User: My target is an archaeal 2,5-diketo-D-gluconic acid reductase A: MNLCDKKISSIGLGTWKMGGDYWTPGHGNDNVYIEAIKYTINKGINLIDTAEMYGGGHTEEIVGKAVADFDRESLFITTKVWPNHLKYDDTIKSALASLKRLNTKYIDLYLIHWPNPDVKVEETISAMEKLIDMGVVRCIGVSNFDVKLLDQAIHSTKKYEIVANQIQYSIYRLTPERDVIPFAEKNKVTIIAYSPLGQGSISSESRLKDIALKYGKTQAQVALAYLKRRSIPIPKAVQKTHIDEIADVMKFDLRDEDYNEIRKRFS

My starting minibinder has 85 residues: HYTKEDEGIGRTAFGKFAYLLKNDLNKAKELAKTLTKRDVTAMSYEAKKVKDYSAQGPLYEMVLEFNPEITADDIYAVLNRLARR

Computed backbone of the complex, before any changes:
């Protein structure tokens, strides 16, 4: 599939908690995360999602080290600006700092991580369009925007397009299918699904067991295969067996009757 | 460790969360697990009043990660309320 005129994998890798927790860096497992990201890329996942907030910026450093020896044009790197940096100059500074931590000349997709009600969306978008003009960002998007805010963001651009909205979307939360997903589809905005396996025990989800057995897959794989119809899911995986599990989702599709049945069971 | 004086700096619920976020991340997570939708709304209003956006975002991330009673729709509703005068 294509995003920002680049071919991308149908599943991405989330990197939250790799290299720290919230604004707090953690350096003790860097090599584990670097190797996990390299292994994921070698399995055919080229969308890597990170943010300046993750590990206080250290997660971006881990991503930068992990991707250093891959062809940069073959990769799709997404990062995000935190809501306290949404004023024009702060957005510019945050993007340049992310480039430095990522050790790269450009970001494929730069997102507003969360809206800030004290900063006009138009001001932040103006800074993000400037970053494209500077050649350091390829595309821009948003995260955690509802229909009203997404519509406002779409109409705040003067030169470029809002290409993505990253939202919470899983079989345990299908409510985005009622409003924000149809709206995004109508406006050619790609949905990126965070927390796509939810917070429950997906491996013991009895409502998916029969379909998982039919396909010879796990419940997690069936859930991700459902979500990839209307979004790019970005699960986190560190262990090779879990990386293999999520990467295999790119190799199969649900039949329409099974897709519709899952939607019926979880709605 | 934090002291009673440090807790006094965070006399509001949001102030307490912001203090714990800086000084005891595990306690911040435990606090987030216990919040109601009304708590998150009140804390978001406090964050806006004091313009503390470095702690507001972690509040939302932690409640979405650890609090089964709160969804992204609840956060969206709060943000829309804060955008009105």

Where does it sit?

Reply: Mainly its fourth and fifth helices meet target loops bearing the aromatic Y22, W23, W82 and W114 and the charged K17, D118, D146 and R173. All structures and outcomes here are predicted, not measured. Each mutation is made on the best design so far, the template.

User: Binder Y76, in helix 5, rests against target N144 and D146. Is binding impaired by Y to D at position 76?

Reply: Yes, predicted binding is severely impaired. No reliable pose emerges; losing the ring and placing an acid near target D146 may both hurt.

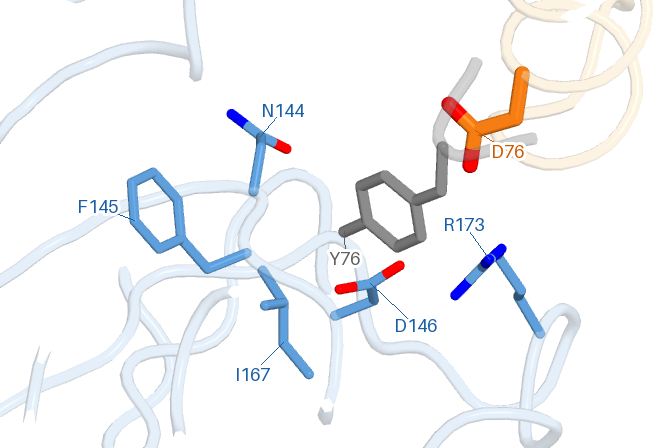
Y to D at position 76, old side chain gray and new orange, with target residues including N144, D146 and R173 in blue. Each close-up shows one of several predicted models, with close polar atoms joined by dashes; the text follows the consensus of the predictions, so the two can differ.

User: Binder K51, in a loop, grazes target D118. Would K to R at position 51 disrupt binding?

Reply: Yes, modelled binding is badly disrupted. This design cannot be placed confidently, and since the charge is retained, the contacts offer no explanation.

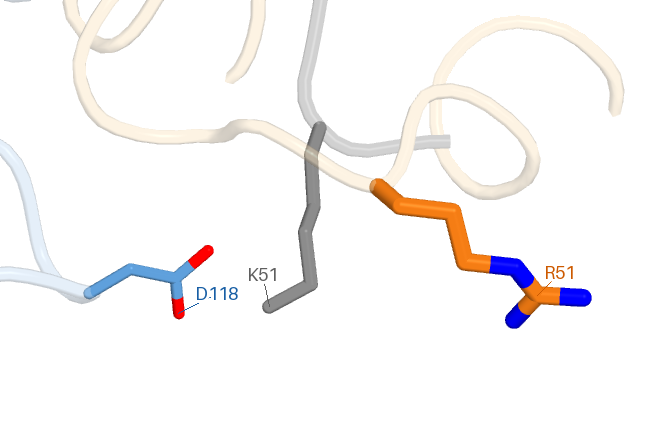
K to R at position 51, overlaid on the template's pose beside target D118.

User: Binder S54, in helix 4, makes a backbone hydrogen bond to target W23. Does S to W at position 54 make a better or worse binder?

Reply: A better one, by prediction, and it becomes the template. Binder W54 lies against target W23 and makes a backbone hydrogen bond to W82, while binder E61 gains packing against target W114. A ring probably suits this aromatic patch.

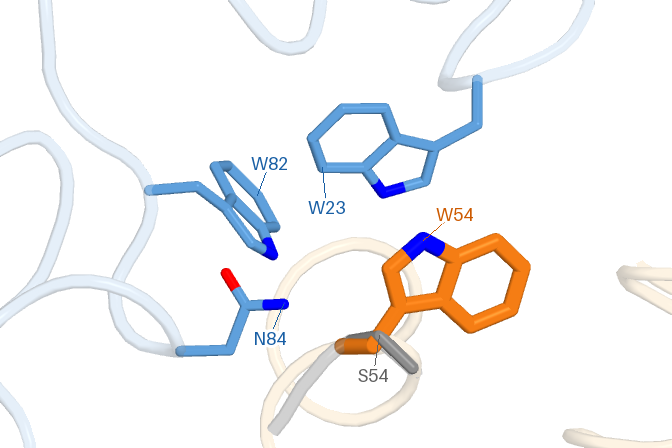
S to W at position 54, with target W23, W82 and N84.

User: Binder I75, in helix 5, touches target W114. Does I to V at position 75 strengthen, weaken or preserve binding?

Reply: Weakens it, by this estimate. Valine still reaches target W114, perhaps less snugly. Binder L21 and P58 gain contact with target W23, but binder Y53 loses its backbone hydrogen bond to target W82.

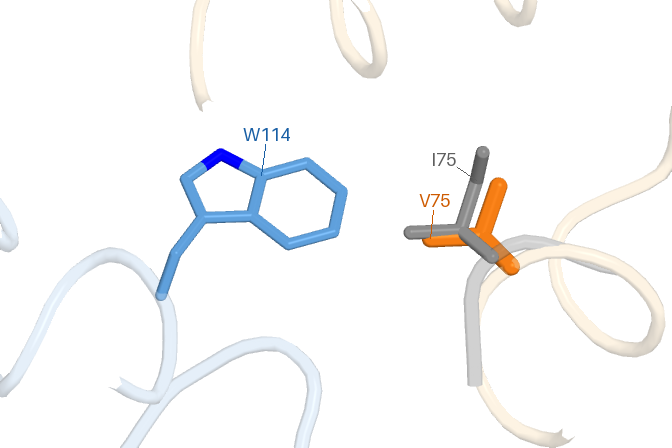
I to V at position 75, with target W114.

User: Binder E65, in helix 4, forms a salt bridge with target K17 and a hydrogen bond with Y22. Is binding tighter or looser with E to S at position 65?

Reply: Much looser, as modelled. Serine only brushes target Y22 and Q199, and binder W54 loses its backbone bond to target W82. The position likely needs glutamate's reach and charge.

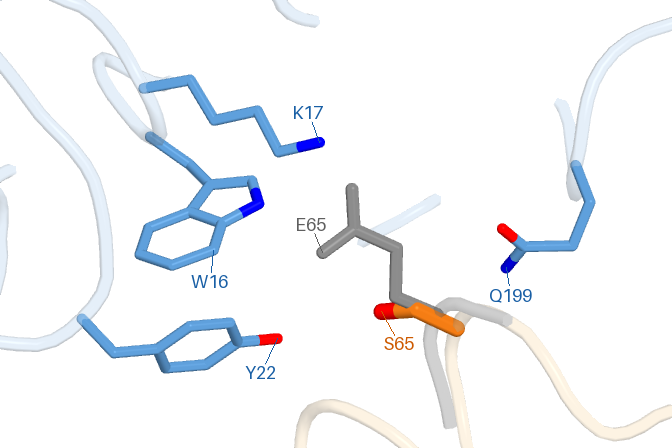
E to S at position 65, with target K17, Y22 and Q199.

User: Binder A83, in helix 5, scarcely reaches target P117. Is binding impaired by A to M at position 83?

Reply: Not at all; predicted binding is enhanced, making this the template. Methionine settles against target N116, P117 and L149, plausibly covering surface that alanine leaves exposed. Contacts with target Y22 and W23 also grow.

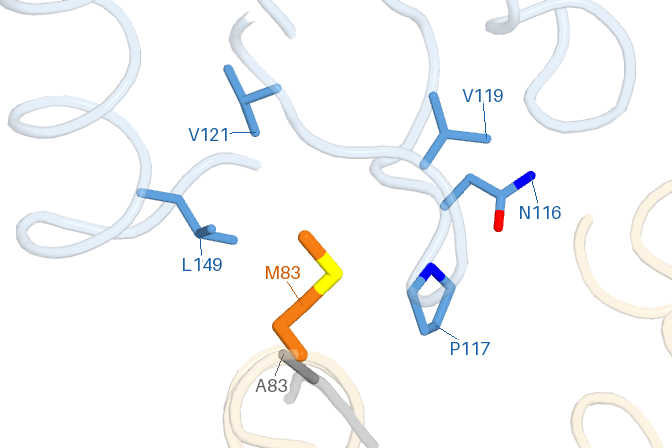
A to M at position 83, with target N116, P117 and L149.

User: Binder K51 now forms a salt bridge with target D118. Would K to H at position 51 disrupt binding?

Reply: No, computed binding looks undisturbed. Histidine hydrogen-bonds to target D118, which may compensate for the bridge. The template keeps lysine.

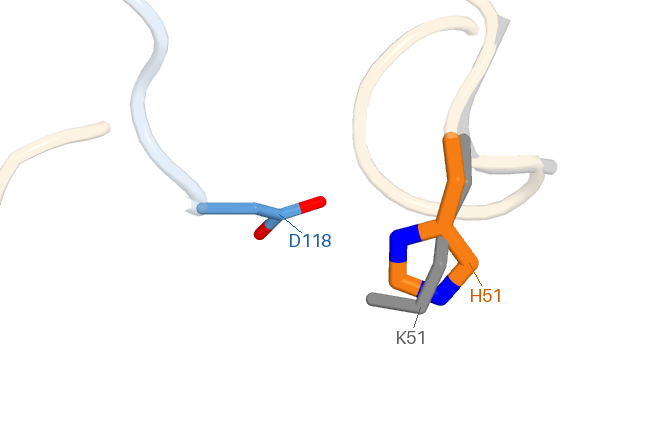
K to H at position 51, with target D118.

User: Binder Y53, in helix 4, lies across target P83, N84, N116, P117 and D118, hydrogen-bonding to D118. Does Y to L at position 53 make a better or worse binder?

Reply: A far worse one, in the prediction. Leucine retains only target N84 and N116, suggesting that the ring and hydroxyl are needed to engage both loops fully.

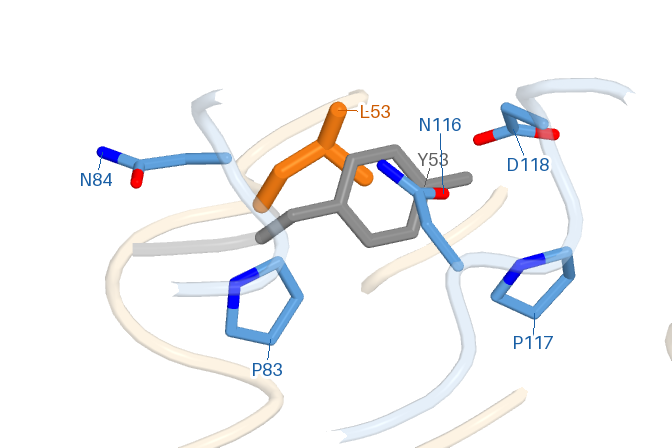
Y to L at position 53, with target P83, N84, N116, P117 and D118.

User: Binder W54 touches target W23 and N84, with a backbone bond to W82. Does W to Y at position 54 strengthen, weaken or preserve binding?

Reply: Preserves it, by this estimate, and tryptophan stays. Tyrosine keeps only target W23, while binder Y53 picks up a backbone bond to target W82. Either ring seems sufficient.

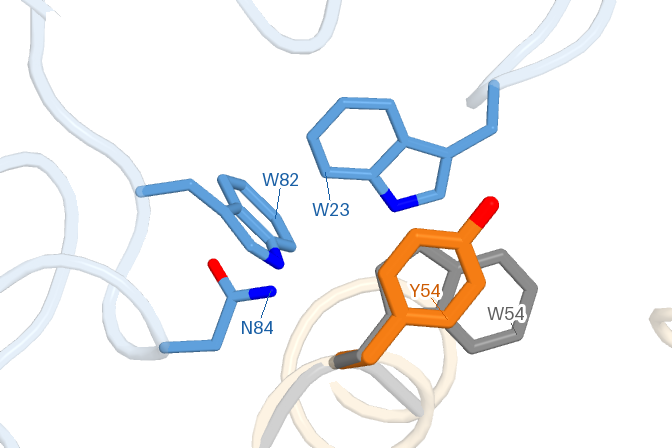
W to Y at position 54, with target W23, W82 and N84.

User: Binder Y76 still touches target N144 and D146, now hydrogen-bonding to N144. On this template, is binding tighter or looser with Y to D at position 76?

Reply: Looser, as predicted by its model. Aspartate contacts target D146 and forms a salt bridge with R173, which apparently cannot replace tyrosine's hold on N144.

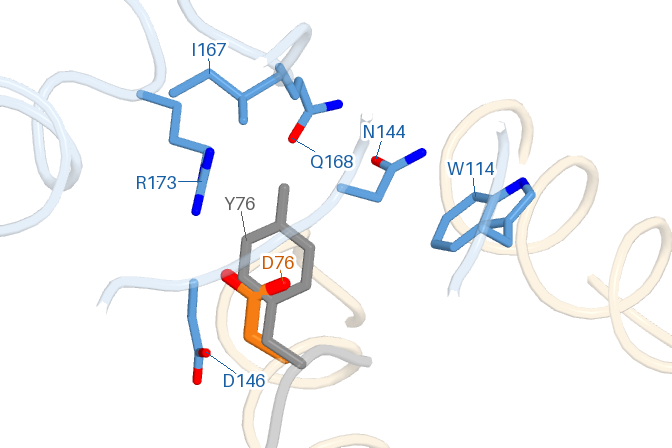
Y to D at position 76, with target N144, D146 and R173.

User: Binder L21, in helix 1, leans on target W23. Is binding impaired by L to I at position 21?

Reply: No, predicted binding is preserved, and leucine stays. Isoleucine keeps that contact and adds a backbone hydrogen bond to target W23; the similar side chains seem interchangeable.

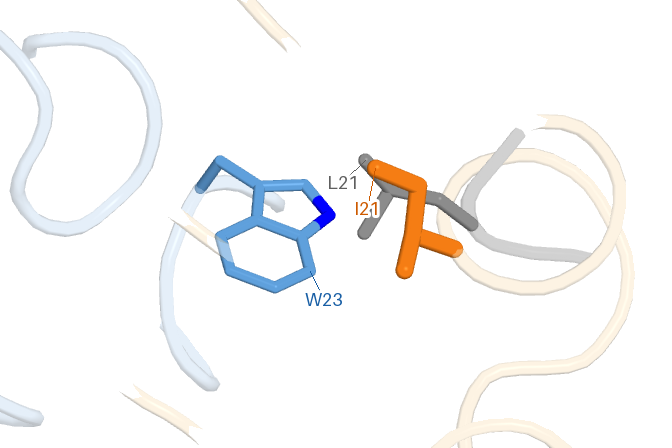
L to I at position 21, with target W23.

User: Binder E61, in helix 4, contacts target Y22, M53 and W114 and hydrogen-bonds to H113 and W114. Would E to I at position 61 disrupt binding?

Reply: Yes, severe disruption is expected. No dependable pose is found, possibly because isoleucine cannot supply those hydrogen bonds.

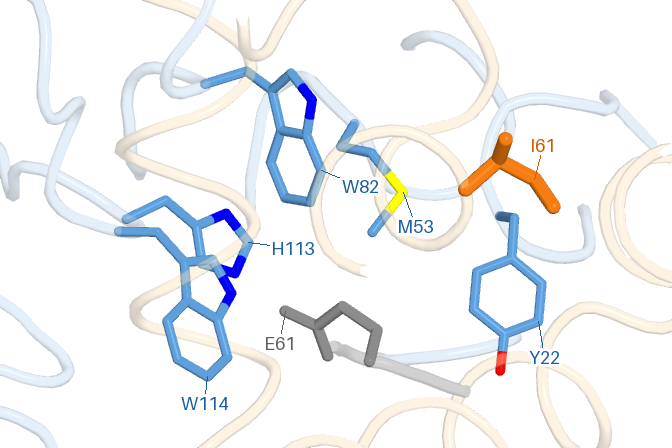
E to I at position 61, overlaid on the template's pose near target Y22, M53, H113 and W114.

User: Binder Q56, in helix 4, just skims target P117. Does Q to M at position 56 make a better or worse binder?

Reply: A better one, as computed, and the new template. Methionine packs against target P117, probably matching its nonpolar ring better, although binder L21 and P58 lose contact with target W23.

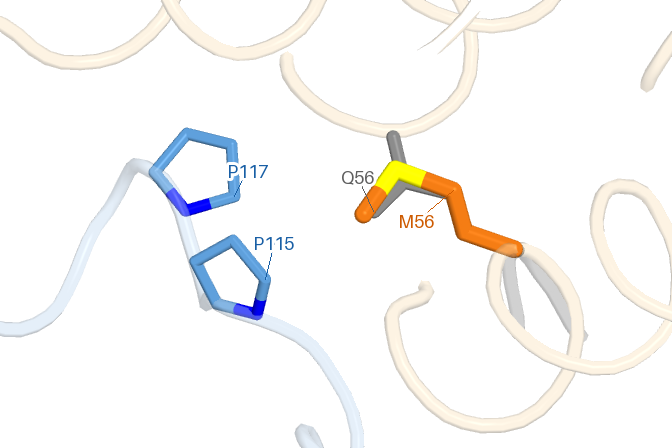
Q to M at position 56, with target P115 and P117.

User: Binder P58, in helix 4, sits against target W82. Does P to M at position 58 strengthen, weaken or preserve binding?

Reply: Strengthens it greatly, by this estimate, so the mutation is kept. Methionine spans target Y22, W23 and W82; binder W54 also gains packing against target W82, and binder F66 against target Y22. A flexible nonpolar chain likely fills this aromatic cluster, and removing proline may steady the helix.

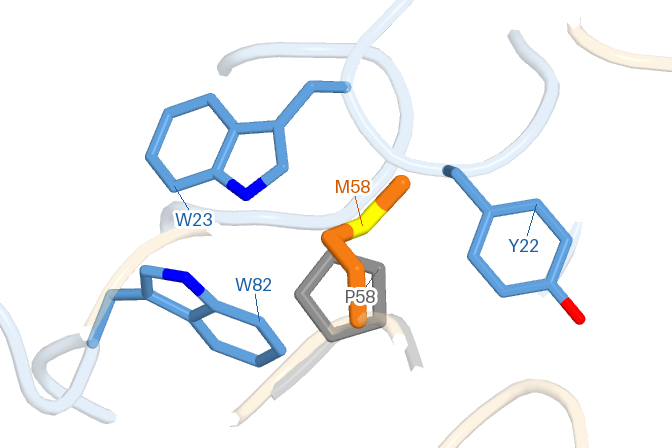
P to M at position 58, with target Y22, W23 and W82.

User: Binder G57, in helix 4, hardly contacts target W82, P83 and W114. Is binding tighter or looser with G to S at position 57?

Reply: Neither; predicted affinity is about the same, and glycine stays. Serine fits against those residues, but binder Y53 loses target N84, perhaps offsetting the gain.

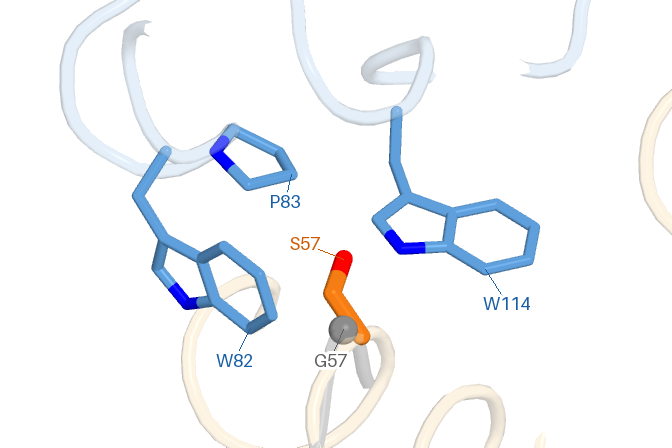
G to S at position 57, with target W82, P83 and W114.

User: Binder Y60, in helix 4, rests on target W114. Is binding impaired by Y to M at position 60?

Reply: No, modelled binding is preserved, and tyrosine stays. Methionine also covers target W114, so a ring seems optional, though binder K48 loses its salt bridge to target D118.

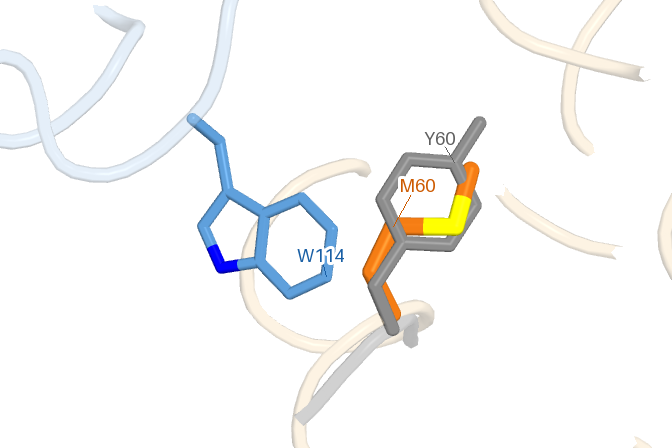
Y to M at position 60, with target W114.

User: Which design is best overall?

Reply: The one carrying W54, M56, M58 and M83, predicted to bind far better than the start: HYTKEDEGIGRTAFGKFAYLLKNDLNKAKELAKTLTKRDVTAMSYEAKKVKDYWAMGMLYEMVLEFNPEITADDIYAVLNRLMRR

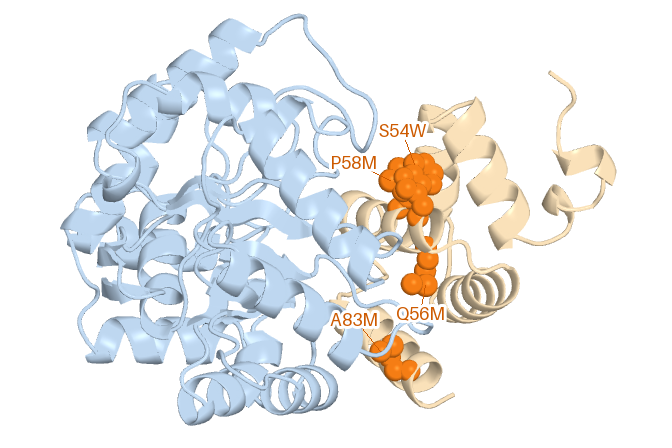
The final complex, target pale blue and binder pale orange, with mutated side chains as orange spheres.

User: What does this target want from a binder?

Reply: The predictions favor generous nonpolar packing from helices 4 and 5: an aromatic at position 54 and methionine at 58 against target W23 and W82, methionines at 56 and 83 around target P117, and isoleucine at 75 on target W114. They also favor keeping the polar anchors: binder E61 with target H113 and W114, binder E65 with target K17 and Y22, and tyrosines at 53 and 76 with target D118 and N144, respectively.

Binder positions 21, 57 and 60 tolerate the mutations tried. The predictions argue against shrinking 53, 75 or 76, removing the acid at 61 or 65, or putting arginine at 51, where lysine or histidine serves.